Student: The target is the addiction module toxin RelE from Enterobacterales: MPELEWKRKADKQLSQIPEPYRSMIRDRIRELRNWPDVEHLVIEKLTDDKEQRRKLVVGNYRVLWKIVKGQPVVIEILEVLRRTSKTYSKR

The starting antibody Fv, with its heavy (HC) and light (LC) chains each numbered sequentially, is: VH: QVQLVQSGAEVKKPGASVKVSCKASGYTFTDYWIHWVRQAPGQGLEWMGRIELQLELPKYAPRLQDRVTMTRDTSTSTVYMELSSLRSEDTAVYYCARFNNNGRPGLDVWGQGTTVTVSS VL: DVVMTQSPLSLPVTLGQPASISCKSSQSIDNGNGDSGLNWFQQRPGQSPRRLIYKVSSRASGVPDRFSGSGSGTDFTLKISRVEAEDVGVYYCMQSYQTPYTFGQGTRLEIK

This is the structural model for those sequences.
Amino acid sequence: MPELEWKRKADKQLSQIPEPYRSMIRDRIRELRNWPDVEHLVIEKLTDDKEQRRKLVVGNYRVLWKIVKGQPVVIEILEVLRRTSKTYSKR
Amino acid sequence: QVQLVQSGAEVKKPGASVKVSCKASGYTFTDYWIHWVRQAPGQGLEWMGRIELQLELPKYAPRLQDRVTMTRDTSTSTVYMELSSLRSEDTAVYYCARFNNNGRPGLDVWGQGTTVTVSS
Amino acid sequence: DVVMTQSPLSLPVTLGQPASISCKSSQSIDNGNGDSGLNWFQQRPGQSPRRLIYKVSSRASGVPDRFSGSGSGTDFTLKISRVEAEDVGVYYCMQSYQTPYTFGQGTRLEIK
Repeated sequence: MPELEWKRKADKQLSQIPEPYRSMIRDRIRELRNWPDVEHLVIEKLTDDKEQRRKLVVGNYRVLWKIVKGQPVVIEILEVLRRTSKTYSKR
Repeated sequence: QVQLVQSGAEVKKPGASVKVSCKASGYTFTDYWIHWVRQAPGQGLEWMGRIELQLELPKYAPRLQDRVTMTRDTSTSTVYMELSSLRSEDTAVYYCARFNNNGRPGLDVWGQGTTVTVSS
Repeated sequence: DVVMTQSPLSLPVTLGQPASISCKSSQSIDNGNGDSGLNWFQQRPGQSPRRLIYKVSSRASGVPDRFSGSGSGTDFTLKISRVEAEDVGVYYCMQSYQTPYTFGQGTRLEIK
């Protein structure tokens, strides 16, 4: 069962997010401890990423994270960022 | 091209075990999960379990968990499903399927199936 | 376990006419992001299942637009706007919201 490790950058980024979003994000991140039983979470893998990083989608926020194999297995929480909406004309 | 190729048909006696292979190609093997689904003759589909491939973390259907084992070999990009203590009710076509967890969730690529016949 | 119930189980259809298949789950399979883990598969005679629809209404690559999915919560529908001869087969819904994944009983579509 994976353990969560918060990088200092992610910790700081989360602390700057106002409630109720901060608590919502924290709760969804804690659910990653159930890996791989996370079918209800919205997760995307970064294309061609050498570090095999993943994004957890929580509303308008994205959590960058990765799995570090070991004993125990560690899930590293790397960044917590707000999605920047770009207006694109899509066809 | 994304492809799952399974091992050939098997004929087994009750009480034996069978091990079916599923070789993946055309994508990064450990980025996705492999699920196993079986179909008895003239019947519907039954989910058997899945295996997460970065950490090799299987989860099995409760009805089968005492008899099924799923493993992987990253050097050959192959998943194995082993079913023990075979019964005549285990006669079925066994499919492996890739679970796409990269924006299009679900079983998006299926193997060709492996027929396992259990007879006395 | 989440039970998936399909209706009808047998669906004879005249070529060129619409077809509709219902799938009901024993509990909500909404994931909280406006999506549900509801999938549709087609199995033609003698073939492996093929994904038609994921996330209720998203068509898989190469699936004709005469196939559409809809629904939410516990009630879902697959529609074929104009049935063609190649559509003969068995159609399954499946929830991928939680393990064990579970399939509907299947709907056998035939040309009458």

Tutor: All structures and binding outcomes here are computed predictions, untested by experiment.

Student: HC R50 touches target P36 and salt-bridges D37, while HC N102 hydrogen-bonds to target K45's backbone. Will HC R50H with HC N102V let the binder engage the target more strongly?

Tutor: No, far less strongly, the predictions say. No reliable binding pose emerges. Losing those polar contacts may be why, though either mutation could be responsible.

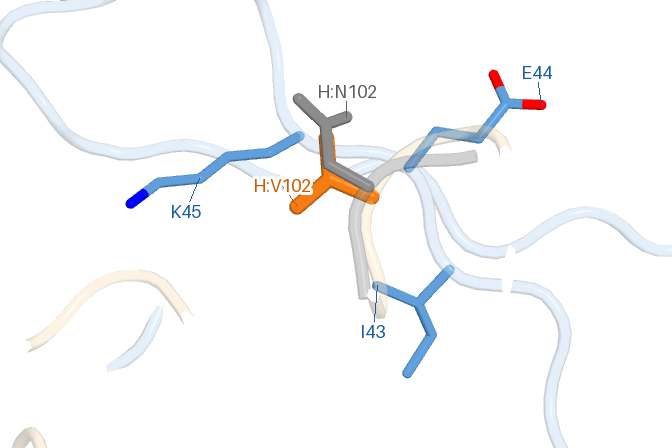
HC N102V, old side chain gray and new orange, beside target I43, E44 and K45 in blue. Throughout, dashed lines are the polar contacts of just the one model drawn; some don't hold up in repeat predictions, and the text doesn't count them.

Student: HC W33 rests on target W35 and P36, and LC Y97 on target H40. Do HC W33F and LC Y97F improve complementarity?

Tutor: No, predicted binding is about unchanged, so the start remains the running best. HC F33 keeps both partners, suggesting a smaller ring suffices, while LC F97 only grazes target E39.

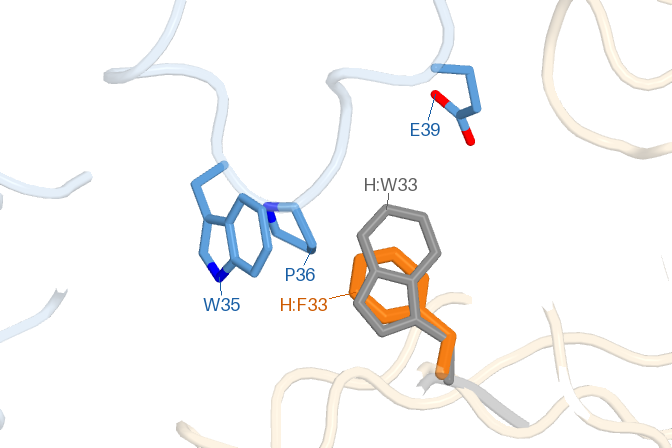
HC W33F with target W35, P36 and E39.

Student: HC N102 contacts target K45, and LC T99 brushes target E39. What do HC N102E and LC T99H do to affinity?

Tutor: They reduce predicted affinity. The modelled complex is too uncertain for contacts to explain why.

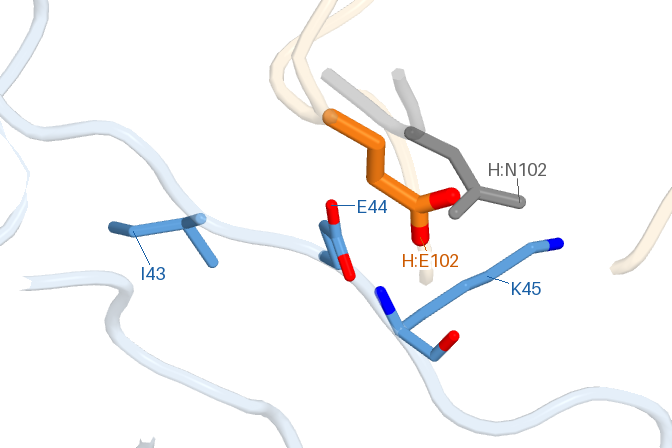
HC N102E with target I43, E44 and K45.

Student: LC G32 has no stable contact, and LC N33 touches target V42. Would swapping the running best for the LC G32F, LC N33E variant improve our hit?

Tutor: Yes, a large predicted improvement, and both mutations carry forward. LC F32 lies against target R28, E31, H40 and L41, bonding backbone to backbone with H40. LC E33 meets target V42, V57 and V58 and hydrogen-bonds to G59's backbone. Together they probably help by covering previously unused surface.

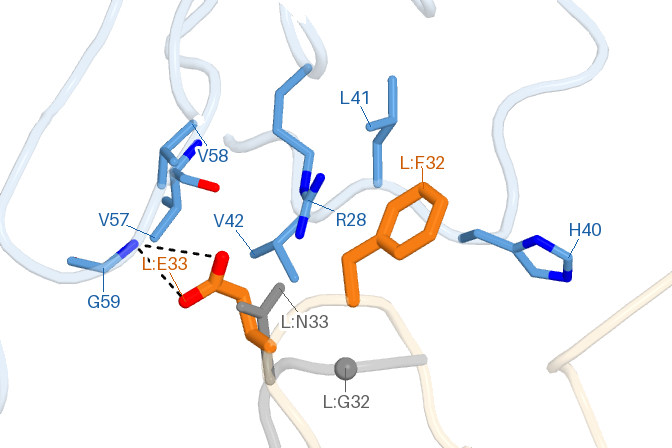
LC G32F and N33E with target R28, H40, L41, V42, V57, V58 and G59.

Student: HC T30 hydrogen-bonds to target Q52, and HC L55 nestles against target I67, K69 and V73. Will HC T30E with HC L55F strengthen engagement?

Tutor: No, modelled binding is far weaker. HC E30 has no lasting contact, HC F55 misses target V73, and HC E52 loses its hydrogen bond to target W35. The larger side chains may unsettle this patch.

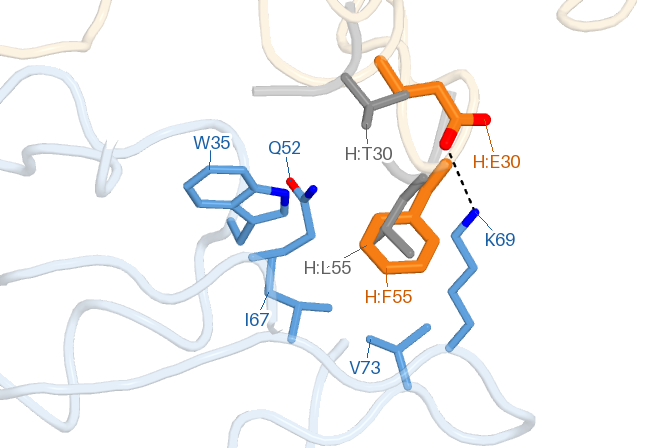
HC L55F and T30E with target W35, Q52, I67, K69 and V73.

Student: HC E52 hydrogen-bonds to target W35 and touches P36, while LC N31 meets target H40. Do HC E52I and LC N31K improve complementarity?

Tutor: No, predicted binding worsens sharply, with no dependable pose. Isoleucine's side chain cannot hydrogen-bond, which may contribute.

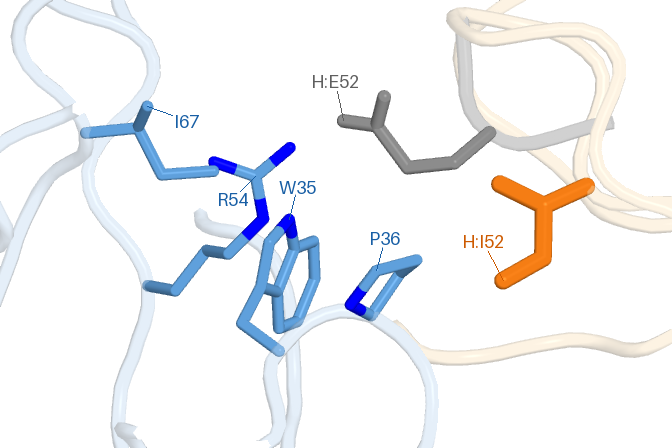
HC E52I with target W35, P36, R54 and I67.

Student: HC W33 sits on target W35 and P36, and LC G37 has no consistent partner. What do HC W33F and LC G37L do to affinity?

Tutor: They raise predicted affinity, giving a new running best. HC F33 retains both contacts, and LC L37 just brushes target E39. HC W33F brings no gain in its earlier pairing, so leucine may be helping, perhaps by shaping its loop, but the contacts don't show how.

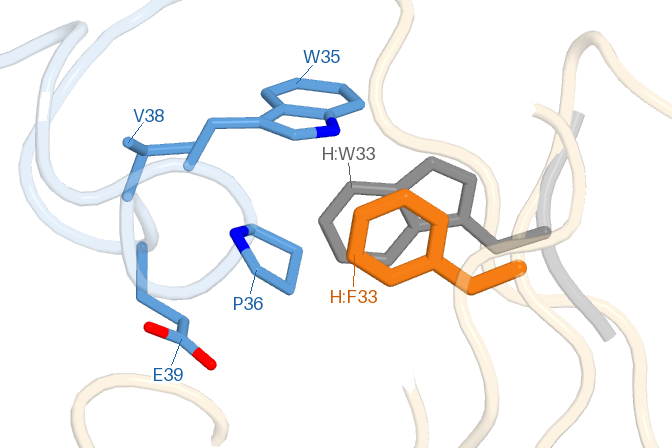
HC W33F with target W35, P36, V38 and E39.

Student: LC F32 covers target R28, E31, H40 and L41, and LC Y101 hydrogen-bonds to target E39. Would switching to LC F32Q with LC Y101W improve our hit?

Tutor: No, a predicted setback. LC Q32 hydrogen-bonds to target R28 and keeps H40 but loses E31 and L41, while LC W101 hardly reaches target E39. Thinner packing is a plausible cause.

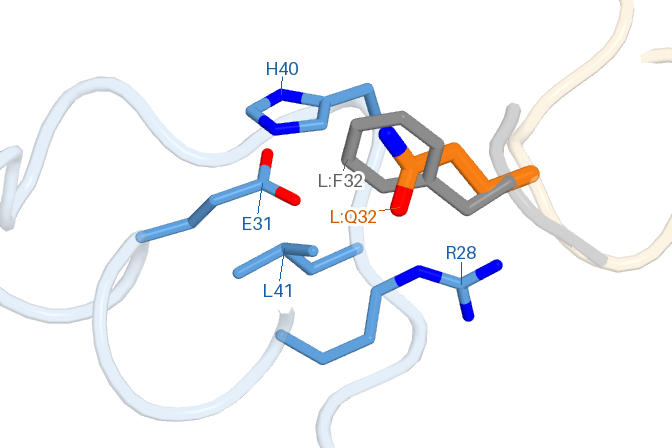
LC F32Q with target R28, E31, H40 and L41.

Student: HC F33 touches target W35 and P36, and LC E33 meets target V42, V57, V58 and G59. Will HC F33M with LC E33K make the binder engage more strongly?

Tutor: No, less strongly, as modelled. HC M33 keeps both partners, but LC K33 retains only target V42. The lost packing and hydrogen bond to target G59 may account for it.

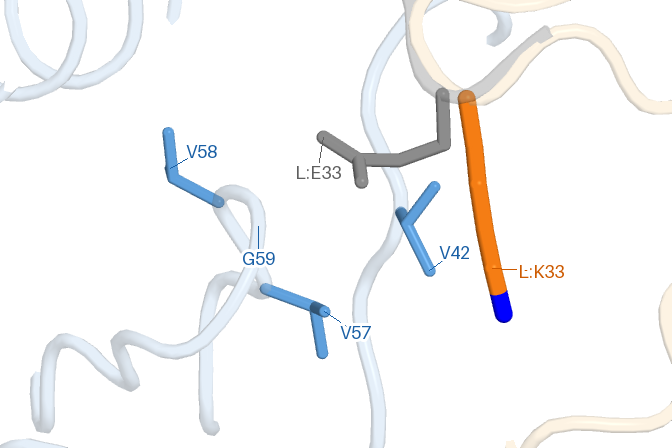
LC E33K with target V42, V57, V58 and G59.

Student: HC R50 salt-bridges target D37 and E39, and LC E33 bonds to target G59's backbone. Do HC R50Y and LC E33W improve complementarity?

Tutor: No, computed binding is far worse, and no trustworthy pose appears. Neutral tyrosine cannot replace those salt bridges, and either ring might crowd the interface.

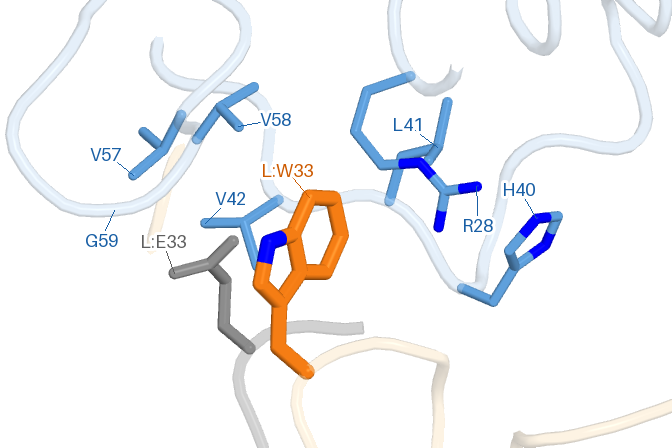
LC E33W with target R28, H40, L41, V42, V57, V58 and G59.

Student: LC N31 touches target H40, as does LC F32, which also covers target R28, E31 and L41. What do LC N31D and LC F32R do to affinity?

Tutor: They leave predicted affinity about the same, so the running best stands. LC D31 adds target V42. LC R32 keeps most of the packing and salt-bridges target E31, a gain perhaps offset by repulsion from target R28.

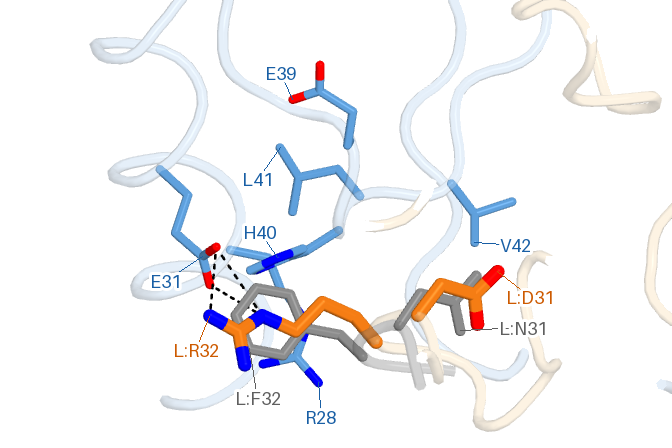
LC F32R and N31D with target R28, E31, E39, H40, L41 and V42.

Student: HC N102 hydrogen-bonds to target K45's backbone, and LC Y101 to target E39. Would adopting HC N102G with LC Y101F improve our hit?

Tutor: Yes, a predicted improvement, and this design becomes the running best. HC G102 bonds backbone to backbone with target I43, while LC F101 and now HC F99 lean on target E39. Glycine may let the loop settle closer, though neither mutation is tested alone.

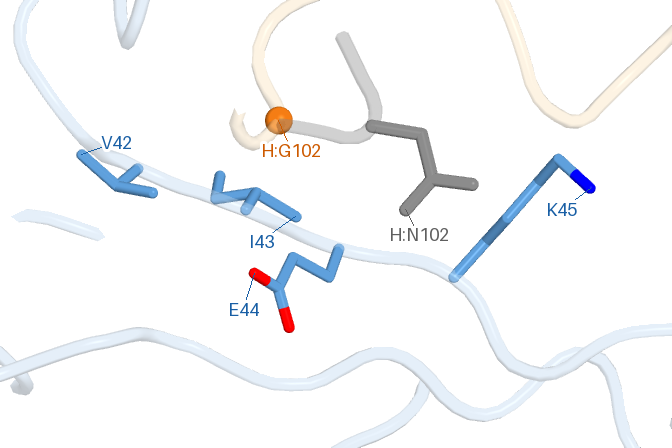
HC N102G with target V42, I43, E44 and K45.

Student: HC T30 hydrogen-bonds to target Q52 and R54, and HC G102 to target I43. Will HC T30E with HC G102N strengthen engagement?

Tutor: No, it is expected to weaken. HC E30 keeps only target Q52. HC N102 touches target K45, but neither it nor HC N101 retains a backbone bond to target I43. That fits the idea that glycine permits close backbone pairing.

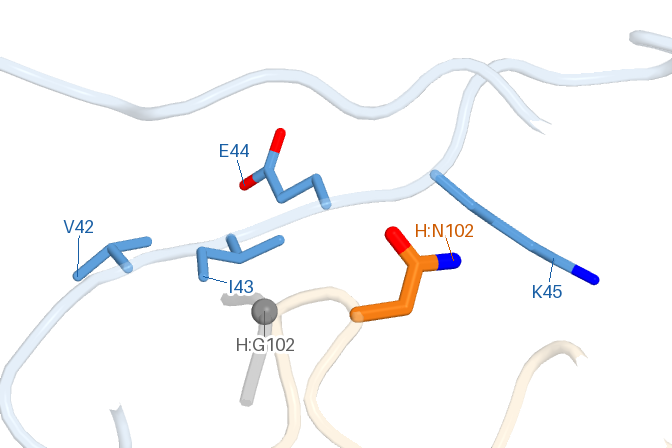
HC G102N with target V42, I43, E44 and K45.

Student: HC E52 hydrogen-bonds to target W35, and LC F32 spans target R28, E31, H40 and L41. Do HC E52W and LC F32Q improve complementarity?

Tutor: No, predicted binding worsens greatly. HC W52 touches target W35, R54 and I67 without that hydrogen bond. LC Q32 bonds to target R28 and E31 but leaves H40 and L41. The new contacts apparently cannot replace the old.

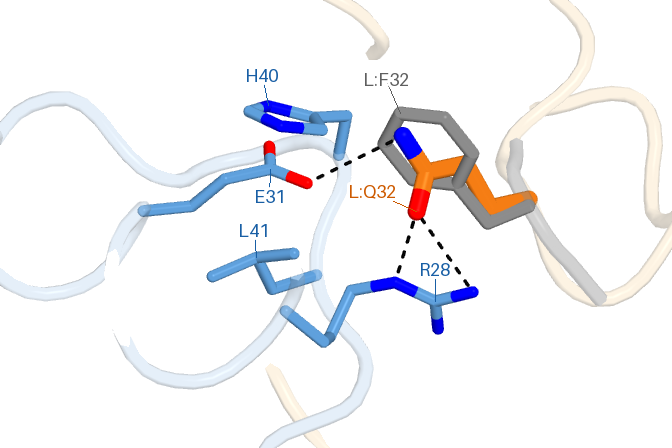
LC F32Q with target R28, E31, H40 and L41.

Student: HC F99 rests on target E39, and LC F32 on the patch around target H40. What do HC F99K and LC F32E do to affinity?

Tutor: They reduce computed affinity. HC K99 scarcely meets target E39, despite their opposite charges. LC E32 salt-bridges target R28 but loses H40 and L41 and sits near the negative E31. Lost packing and repulsion probably outweigh the bridge.

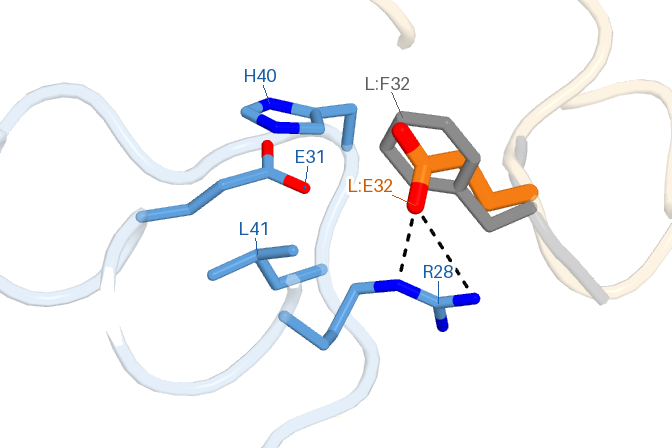
LC F32E with target R28, E31, H40 and L41.

Student: HC R50 pairs with target D37 and E39, and HC L55 fits against target I67, K69 and V73. Would moving to HC R50W with HC L55W improve our hit?

Tutor: No, a large predicted setback, without a credible pose. Lost charge pairing and added bulk are both plausible causes.

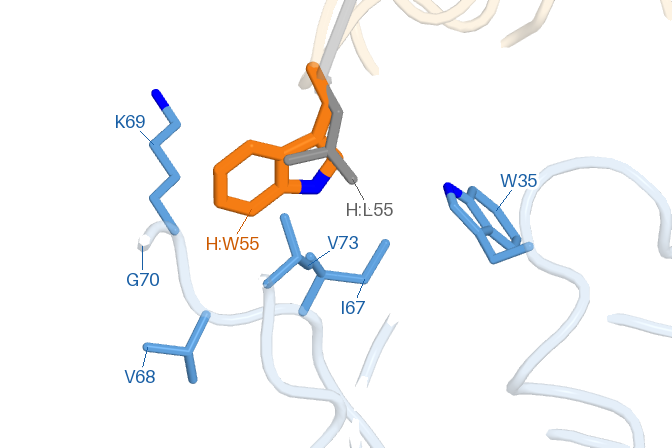
HC L55W with target W35, I67, V68, K69, G70 and V73.

Student: HC N101 bonds backbone to backbone with target I43, and LC F32 covers target R28, E31, H40 and L41. Will HC N101M with LC F32W let the binder engage more strongly?

Tutor: No, about as strongly in the predictions, so neither is kept. HC M101 preserves the bond and adds packing against target W35 and I43. LC W32 covers the same patch as phenylalanine. The added contacts bring no evident benefit.

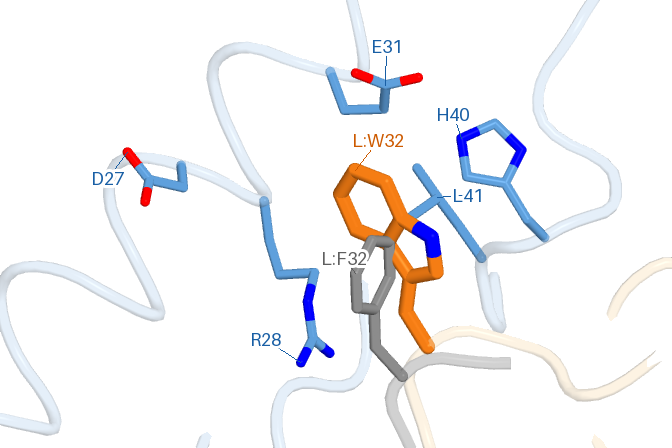
LC F32W with target D27, R28, E31, H40 and L41.

Student: Which design ranks best overall?

Tutor: The one carrying HC W33F and N102G with LC G32F, N33E, G37L and Y101F, predicted to bind far better than the start: VH: QVQLVQSGAEVKKPGASVKVSCKASGYTFTDYFIHWVRQAPGQGLEWMGRIELQLELPKYAPRLQDRVTMTRDTSTSTVYMELSSLRSEDTAVYYCARFNNGGRPGLDVWGQGTTVTVSS VL: DVVMTQSPLSLPVTLGQPASISCKSSQSIDNFEGDSLLNWFQQRPGQSPRRLIYKVSSRASGVPDRFSGSGSGTDFTLKISRVEAEDVGVYYCMQSYQTPFTFGQGTRLEIK

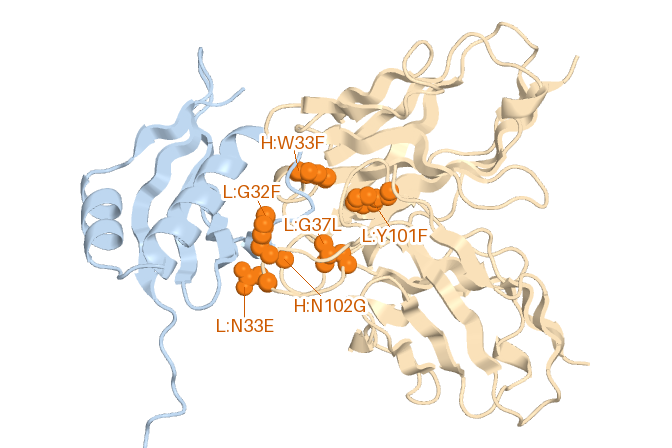
The whole final complex, target pale blue and binder pale orange, with side chains that differ from the start as orange spheres.

Student: What does this target want from a binder?

Tutor: Because the mutations come in pairs, preferences at single positions are inferences. On the heavy chain, the predictions favor arginine at HC 50 for target D37 and E39, glutamate at HC 52 to hydrogen-bond with target W35, and leucine at HC 55 against target I67, K69 and V73. They also favor an aromatic ring at HC 33 over target W35 and P36, and glycine at HC 102 for backbone pairing with target I43.

On the light chain, they favor a large side chain at LC 32 covering target R28, E31, H40 and L41. Phenylalanine serves, and designs with tryptophan or arginine rank similarly. Glutamate at LC 33 reaches target G59's backbone, phenylalanine at LC 101 suffices against target E39, and leucine at LC 37 may help indirectly.

The predictions disfavor designs that replace HC R50 or E52, put rings at HC 55, or place glutamate at HC 30. The same goes for those with glutamine or glutamate at LC 32, or lysine or tryptophan at LC 33.